Interviewer: The target is a helix-turn-helix domain-containing protein from Planctomycetota: MNAWKRWLMQNNADNKLLLNVREAAGLLGISRSFLYELTAKPDFPVPPIQIGAKIMFNKRKWLKWIEMDCPKTREKFEQLQKVGK

The starting antibody Fv, numbered sequentially along its heavy (HC) and light (LC) chains, is: VH: EVQLQESGPSLVKPSQTLSLTCSVTGDSITEGIWSWIRKFPGNKLEYMGYIDDDGETEYHPSLKSRISITRDTSKNQYYLQLNSVTTEDTATYYCASIRNMVWGAGTTVTVSS VL: DIVLTQSPATLSVTPGDSVSLSCRASQSILGALHWYQQKSHESPRLLIKYAEKLESGIPSRFSGSGSGTDFTLSINSVETEDFGMYFCQQDYQDLKTFGGGTKLEIK

A model of the two together, with the target as the first chain:
């Protein structure tokens, strides 16, 4: 069905760098539909990445956002990361 | 734009299997989350379970031993099977799209001898 | 699992009255709550999504508020077409649950 999606999955199997919606929502313990609602906000700290018809998330940024206690805005998240450097 | 329509028998005997079909137009069942919901006499709603875009399912714990949700992507249909029904399974059954937040018209199933 | 408790079970009003319907969750669901209306012999109709977002095509006399565990559906100046059942539904987990409903009926 989707040759580039199959390729992407194969290339991410050994060193996964992106999370799909199921994985990102699972790390938060929330529904996928609620994740879509939260991540649709323009100032959400980890902007979704559009890949074809799907959205995905940078795994390192997602985990870092959680580590920083899920700051509500991108500005606050960026501010916290600068201080930790 | 998205329409869902339930079909199947209106009468099922106790101990038999209830089988329903949801036919979907205006969207592909290979995307999103597709569910079955039932309304009992007395207006109590129960979310029975879903099948997602990867074909994975999750079911209400009280139904897990006797429910199955499957799909046929070539027909753009998904299905409910509920085994070993009793009169307590008498309800109106709805299929629903979680992504579009749209429900079918519903089909009433009576479980009776 | 997340239990939603709706109150009152029945609300009898005259057209033109303003009313509030309550939905209380057994744990925090943040803003992941939807409100549905269901009239006799019809499928449920989405009114409010994510606690406060009015669905397209729904009259502005409907509004929603709340977060966490306590949610309210408000109808400002009830009209005759508004009588029927109202259900809340949580969307915080993939396995959804519904409240027991509030019947809005003519006094």
């Amino acid at each position: 069905m989707n040759a580039w999606k199959r390729w992407l999955m194969q290339n991410n199997a050994d060193n996964k760098l992106l999370l799909n919606v199921r994985e990102a929502a699972g790390l938060l313990g929330i529904s996928r539909s609620f994740l879509y609602e939260l991540t649709a906000k323009p100032d959400f700290p980890v902007p979704p990445i559009q890949i074809g018809a799907k959205i995905m998330f940078n795994k390192r940024k997602w985990l870092k956002w959680i580590e920083m206690d899920c700051p509500k805005t991108r500005e606050k998240f960026e501010q916290l990361q600068k201080v930790g450097k | 734009e998205v329409q869902l329509q339930e079909s199947g028998p209106s009468l099922v005997k106790p101990s038999q299997t209830l089988s329903l079909t949801c036919s979907v137009t205006g969207d592909s069942i290979t995307e999103g989350i597709w569910s079955w919901i039932r309304k009992f006499p007395g207006n109590k709603l129960e979310y029975m379970g879903y099948i997602d875009d990867d074909g994975e399912t999750e079911y209400h714990p009280s139904l897990k031993s006797r429910i199955s949700i499957t799909r046929d992507t070539s027909k753009n249909q998904y299905y409910l099977q509920l085994n070993s029904v009793t009169t307590e399974d008498t309800a109106t059954y709805y299929c629903a799209s979680i992504r579009n937040m749209v429900w079918g018209a519903g089909t009433t199933v009576t479980v009776s001898s | 699992d997340i239990v939603l408790t709706q109150s009152p079970a029945t609300l009898s009003v005259t057209p033109g009255d303003s009313v509030s319907l309550s939905c209380r969750a057994s744990q925090s669901i943040l803003g992941a709550l939807h409100w549905y209306q269901q009239k006799s012999h019809e499928s449920p109709r989405l009114l409010i999504k994510y606690a406060e977002k009015l669905e397209s095509g729904i009259p502005s006399r409907f509004s929603g508020s709340g977060s966490g565990t306590d949610f309210t559906l408000s109808i400002n100046s009830v009209e005759t077409e508004d009588f029927g059942m109202y259900f809340c539904q949580q969307d915080y987990q993939d396995l959804k649950t519904f409240g027991g409903g509030t019947k809005l009926e003519i006094k």

Designer: Every structure and outcome here comes from prediction rather than measurement.

Interviewer: LC Tyr92 rests against target Ile30 and Phe34 and shares a backbone hydrogen bond with Ser31. How does LC Y92F alter the interaction?

Designer: The predicted interaction is essentially unaltered, so the starting design remains the incumbent. Phenylalanine keeps those contacts, suggesting the hydroxyl is dispensable, though HC Glu56 loses touch with target Arg22.

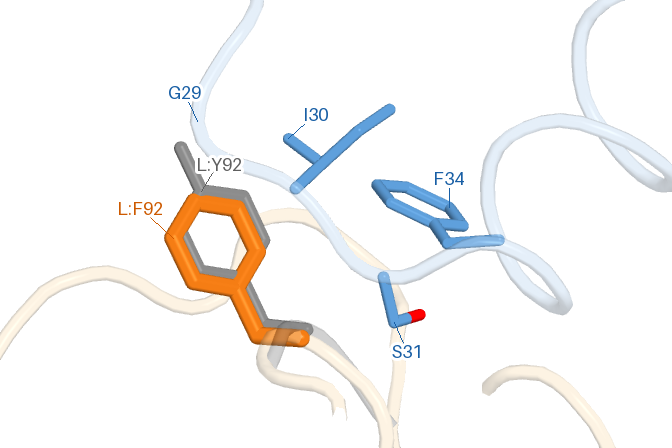
LC Y92F is shown with the old side chain gray, the new one orange, and target Ile30, Ser31 and Phe34 blue. Only one of the repeated predictions is pictured each time, with dashes for its possible hydrogen bonds; the text goes by what most predictions agree on, which may be fewer bonds.

Interviewer: HC Ile98 only grazes target Ser33. Does HC I98V together with LC Y92F gain or lose affinity?

Designer: It gains predicted affinity and becomes the incumbent. Since LC Y92F alone is neutral, I infer that valine matters, alone or in combination. The unchanged contacts don't explain why.

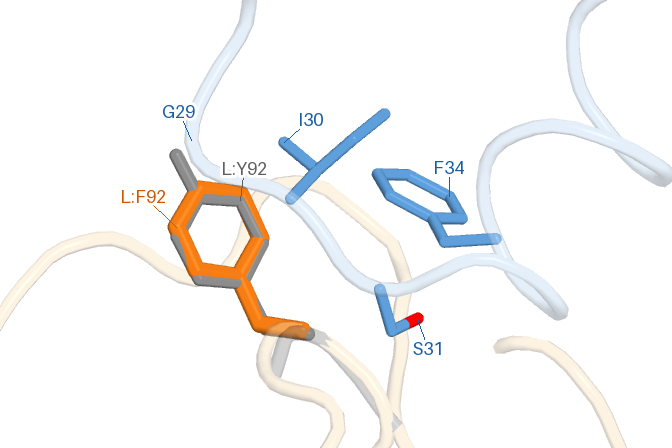
LC Y92F appears beside target Ile30, Ser31 and Phe34.

Interviewer: HC Ile33 lies against target Arg32. What happens to affinity with HC I33E and the reversal LC F92Y?

Designer: Predicted affinity falls, although glutamate adds a salt bridge to target Arg32, tyrosine keeps the existing contacts, and LC Asp91 gains a hydrogen bond to target Ser31. Partly burying a charge among other acidic residues may cost more than the bridge repays.

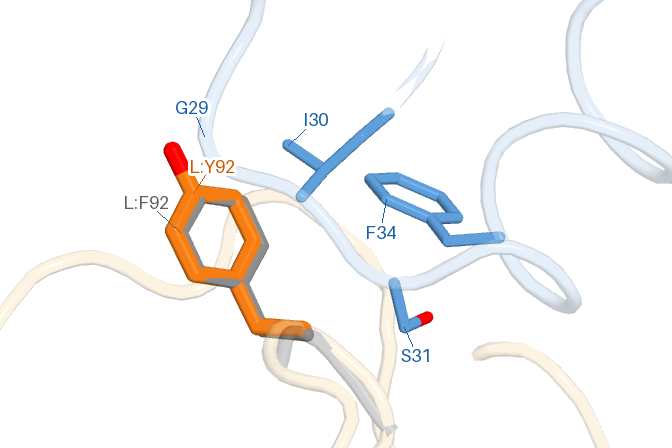
LC F92Y is drawn with target Ile30, Ser31 and Phe34.

Interviewer: LC Lys53 forms a salt bridge with target Glu37. Does LC K53F impair binding?

Designer: Yes, modelled binding is impaired. Phenylalanine finds no lasting contact with the target. The bridge is gone, but the trouble could also be a bulky hydrophobic ring in a polar spot.

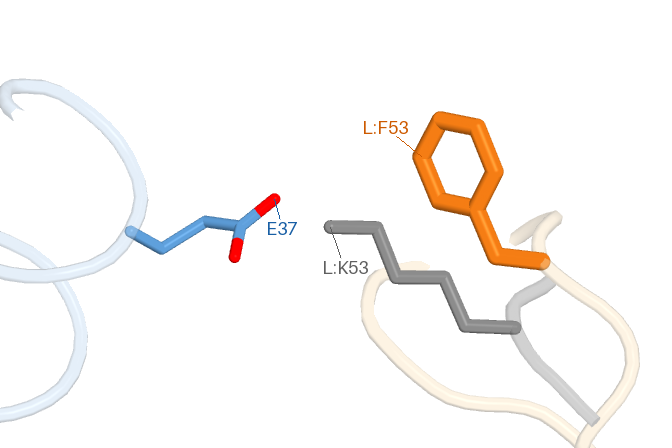
LC K53F is shown with target Glu37.

Interviewer: LC Gln93 just brushes target Ser31. Does LC Q93K help, hurt or make no difference?

Designer: It helps in the prediction, and this mutant becomes the incumbent. Lysine hydrogen-bonds to the backbone of target Gly29, probably because its long, flexible side chain can reach that loop.

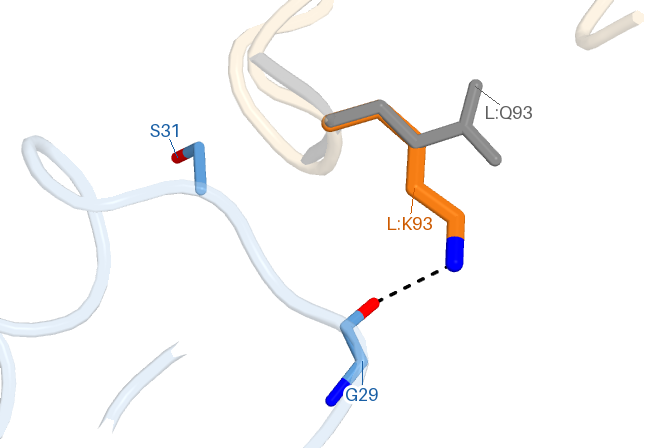
LC Q93K appears with target Gly29 and Ser31.

Interviewer: HC Asp53 makes a salt bridge with target Lys54, while LC Leu30 and Ala32 sit against target Phe34. Classify the effect of HC D53W, LC L30F and LC A32S together.

Designer: Predicted binding is greatly decreased, and the antibody cannot be placed reliably on the target. Losing a charge pair or disturbing the fit around target Phe34 could contribute, but the substitutions cannot be separated.

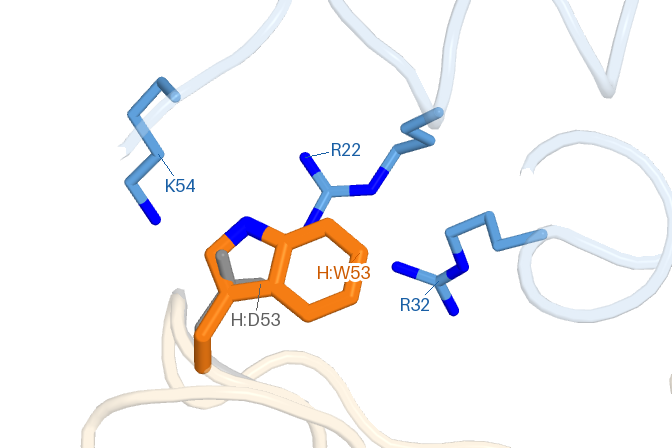
HC D53W is overlaid on the earlier design's pose, with target Arg22, Arg32 and Lys54.

Interviewer: LC Tyr50 leans on target Phe34 and Glu37 and hydrogen-bonds to the Ser33 backbone. How does LC Y50H alter the interaction?

Designer: The computed interaction is diminished. Histidine touches and hydrogen-bonds to target Glu37 but gives up Ser33 and Phe34. The smaller ring seems unable to span this stretch of helix.

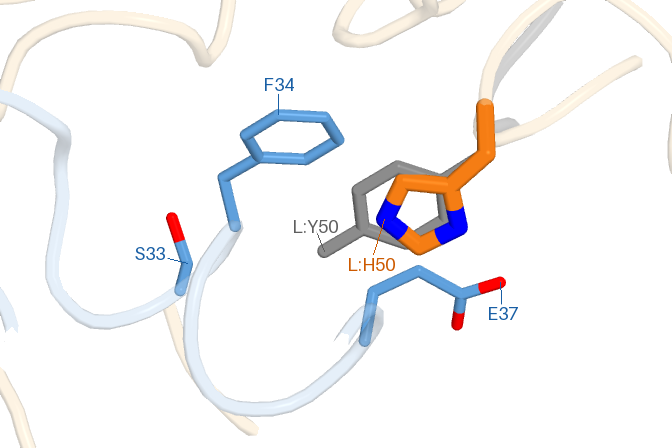
LC Y50H is drawn with target Ser33, Phe34 and Glu37.

Interviewer: The ring of LC Phe92 covers target Ile30 and Phe34. Does LC F92S gain or lose affinity against the incumbent?

Designer: It loses predicted affinity. The backbone hydrogen bond with target Ser31 survives, but the packing disappears, suggesting that this hydrophobic patch needs a substantial side chain.

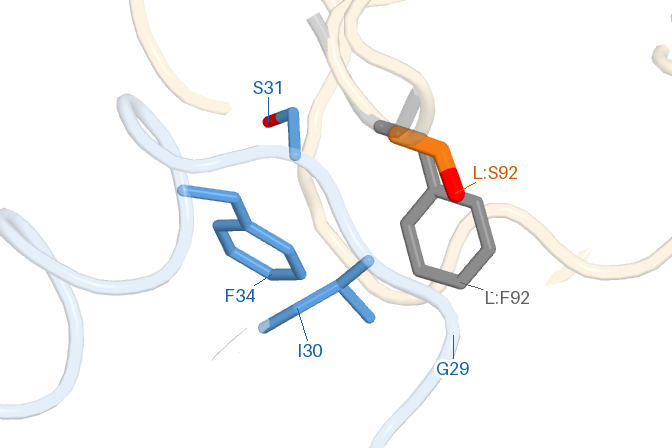
LC F92S appears beside target Ile30, Ser31 and Phe34.

Interviewer: LC Asp91 hydrogen-bonds to target Ser33 and, through its backbone, to target Ser31. Describe the change in affinity with LC D91N.

Designer: Predicted affinity falls sharply. Asparagine keeps both bonds, while LC Lys96 loses its hydrogen bond to target Ser33. That hardly explains so large a drop; perhaps the negative charge helps organize the binder's loop.

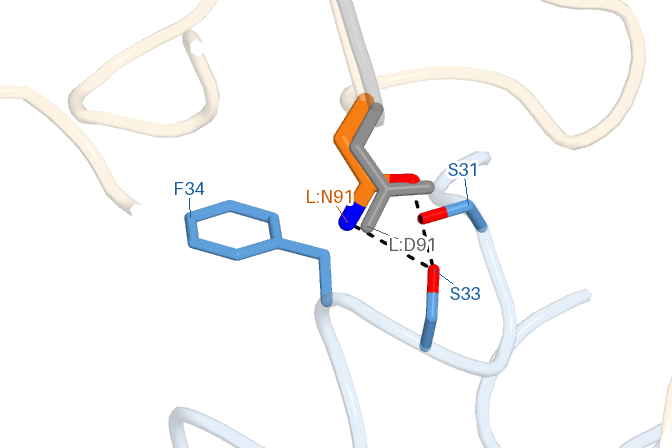
LC D91N is shown with target Ser31, Ser33 and Phe34.

Interviewer: HC Asp53 pairs with target Lys54, and LC Ile29 scarcely reaches target Phe34. Does HC D53Y with LC I29Q impair binding?

Designer: Yes, predicted binding is severely impaired, with no trustworthy arrangement of the complex. Both mutants with an aromatic replacing HC Asp53 fare badly, hinting that the small acid matters, though each carries other substitutions.

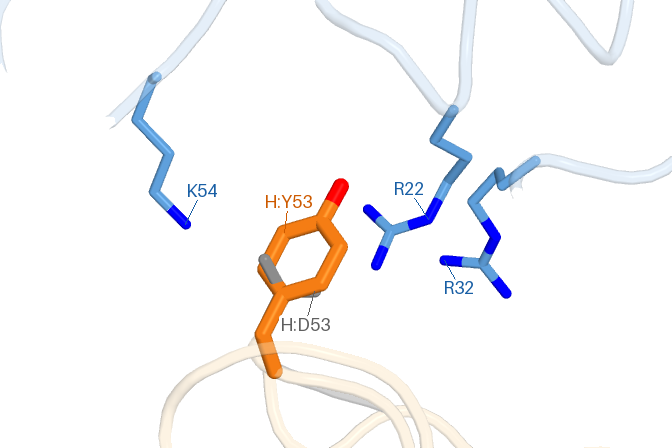
HC D53Y is overlaid on the earlier design's pose, with target Arg22, Arg32 and Lys54.

Interviewer: HC Asp52 forms salt bridges with target Arg22 and Arg32, LC Asp91 bonds to target Ser31 and Ser33, and LC Lys93 to target Gly29. How do you rate HC D52E, LC D91S and LC K93Y together?

Designer: They hurt badly in the prediction, leaving no dependable pose. Removing the charge of LC Asp91 is again a plausible cause, but either accompanying substitution could also upset the polar contacts.

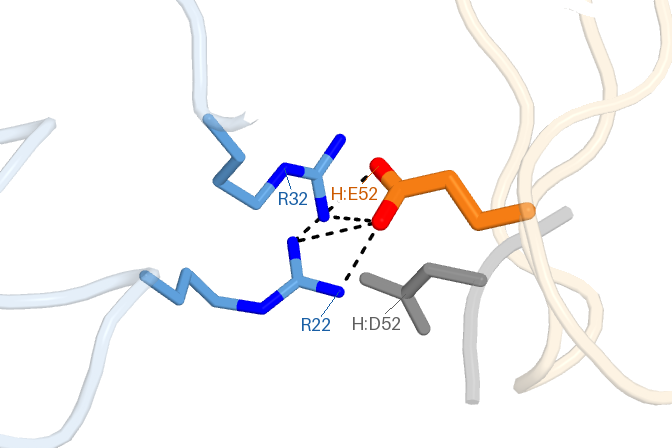
HC D52E appears with target Arg22 and Arg32.

Interviewer: HC Asp54 pairs with target Arg22, and HC Arg99 has no stable target contact. LC Asp94 touches target Ser31 and holds Arg32 by a salt bridge and a hydrogen bond to its backbone. Classify the combination of HC D54E, HC R99Y and LC D94E.

Designer: Predicted binding is increased, making this the incumbent. Both glutamates keep the aspartates' contacts, while tyrosine settles against target Arg32, Ser33 and Tyr36. The added packing and the removal of a positive charge near target Arg32 may help, though no substitution is isolated. LC Lys96 loses its bond to target Ser33 here too, so that bond looks dispensable.

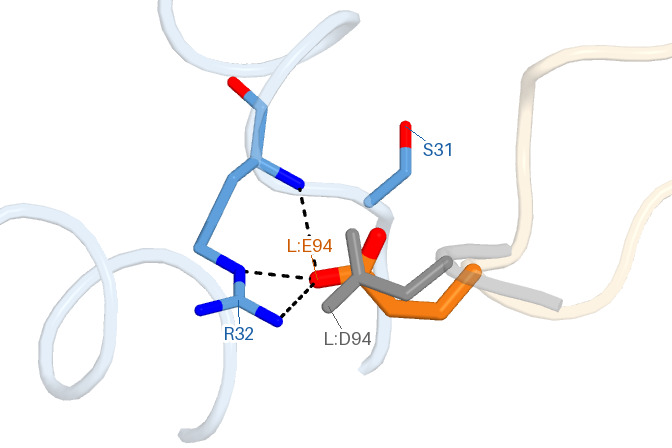
LC D94E is drawn with target Ser31 and Arg32.

Interviewer: LC Ile29 and Gly31 both skim target Phe34. How do LC I29V and LC G31F together alter the interaction?

Designer: They leave the modelled interaction about the same, and the incumbent stays. Valine remains peripheral, while phenylalanine lies against target Phe34, Glu37 and Leu38. The contacts don't explain why this extra packing brings no gain.

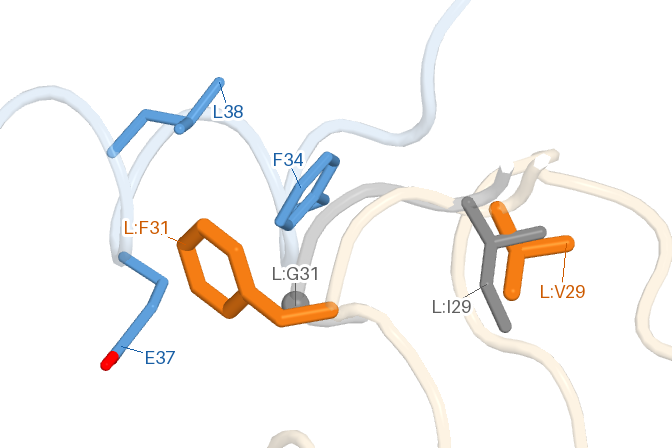
LC G31F and LC I29V appear with target Phe34, Glu37 and Leu38.

Interviewer: LC Leu30 touches target Phe34, as does LC Phe92. Does LC L30Y with LC F92Y gain or lose affinity?

Designer: Neither; predicted affinity is roughly conserved, and the incumbent stands. Both tyrosines preserve the earlier contacts, so this patch apparently has room for their rings and hydroxyls.

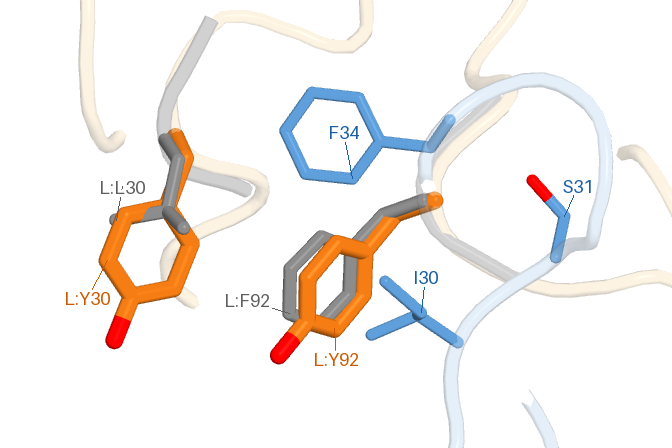
LC F92Y and LC L30Y are shown with target Ile30, Ser31 and Phe34.

Interviewer: LC Phe92 meets target Ile30, Ser31 and Phe34, and LC Lys93 bonds to target Gly29. Describe the change in affinity from LC F92L with LC K93S.

Designer: Predicted affinity falls. Leucine retains its predecessor's contacts, but serine loses the bond to target Gly29 and only grazes Ser31. That fits lysine's earlier benefit, although leucine may also fill the patch less well.

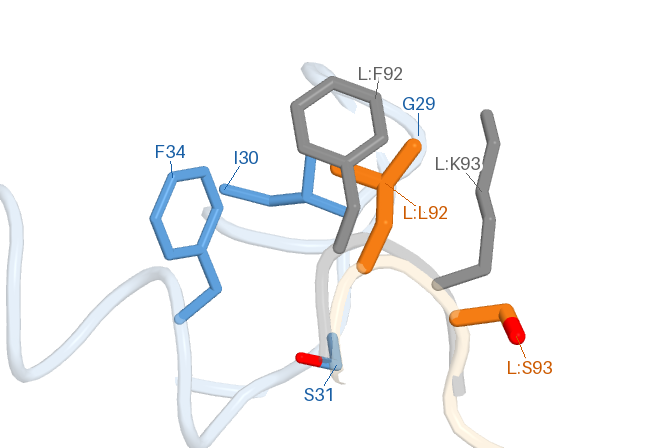
LC F92L and LC K93S are drawn with target Gly29, Ile30, Ser31 and Phe34.

Interviewer: HC Tyr99 rests on target Arg32, Ser33 and Tyr36. Does HC Y99Q, paired with that same LC F92L, impair binding?

Designer: Yes, computed binding is impaired. Glutamine makes no persistent target contact, while leucine again keeps the existing ones. Lost tyrosine packing is a reasonable explanation, but LC F92L occurs in both of these weaker-predicted mutants and may share the blame.

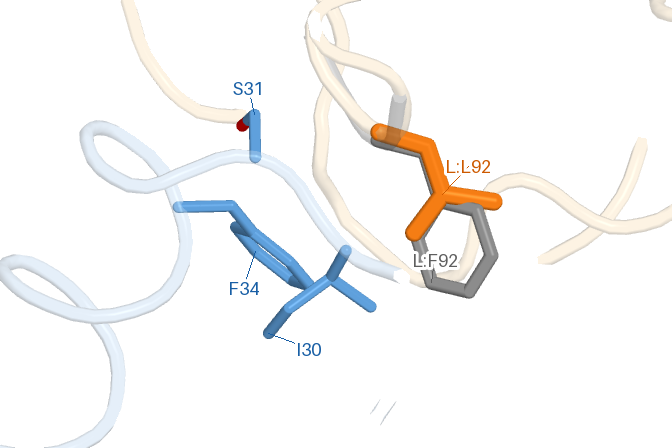
LC F92L appears beside target Ile30, Ser31 and Phe34.

Interviewer: LC Lys53 still pairs with target Glu37. Is LC K53N helpful, harmful or neutral?

Designer: Neutral in the prediction, so the incumbent stays. Asparagine hardly reaches target Glu37, which suggests the salt bridge is optional and the earlier loss with LC K53F reflects a poorly suited ring.

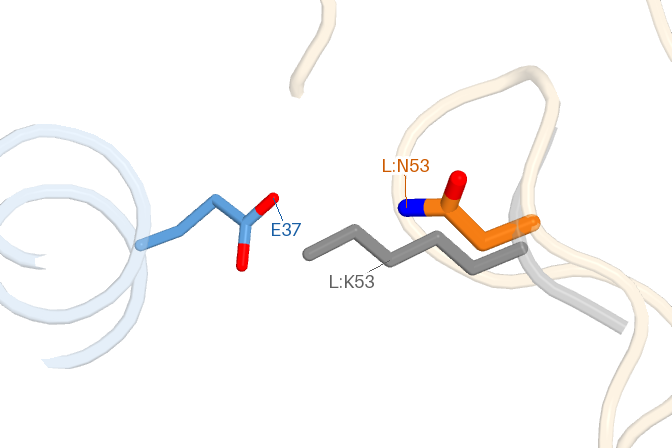
LC K53N is shown with target Glu37.

Interviewer: Which design comes out best overall?

Designer: The one carrying HC D54E, I98V and R99Y with LC Y92F, Q93K and D94E, which is predicted to bind far better than the start: VH: EVQLQESGPSLVKPSQTLSLTCSVTGDSITEGIWSWIRKFPGNKLEYMGYIDDEGETEYHPSLKSRISITRDTSKNQYYLQLNSVTTEDTATYYCASVYNMVWGAGTTVTVSS VL: DIVLTQSPATLSVTPGDSVSLSCRASQSILGALHWYQQKSHESPRLLIKYAEKLESGIPSRFSGSGSGTDFTLSINSVETEDFGMYFCQQDFKELKTFGGGTKLEIK

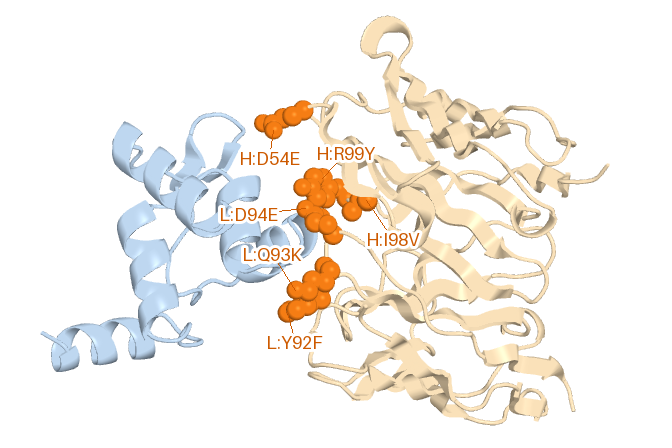
The whole final complex shows the target in pale blue, the binder in pale orange, and side chains that differ from the start as orange spheres.

Interviewer: What does this target want from a binder?

Designer: The predictions favor acidic side chains facing target Arg22 and Arg32, supplied by HC Asp52, HC Glu54 and LC Glu94, with nonpolar HC Ile33 alongside. From target Gly29 to Ser33, they favor hydrogen bonds from a long donor, LC Lys93, and from LC Asp91, where even asparagine is costly.

They also favor aromatic packing: phenylalanine or tyrosine at LC 92 over target Ile30 and Phe34, LC Tyr50 along the target helix, and probably HC Tyr99 against target Tyr36. LC 53 accepts a polar side chain, charged or not.

They argue against neutralizing LC Asp91, shrinking LC Tyr50 or LC Phe92, putting phenylalanine at LC 53 and, less certainly, replacing HC Asp53 with an aromatic. An added contact alone does not guarantee better predicted binding.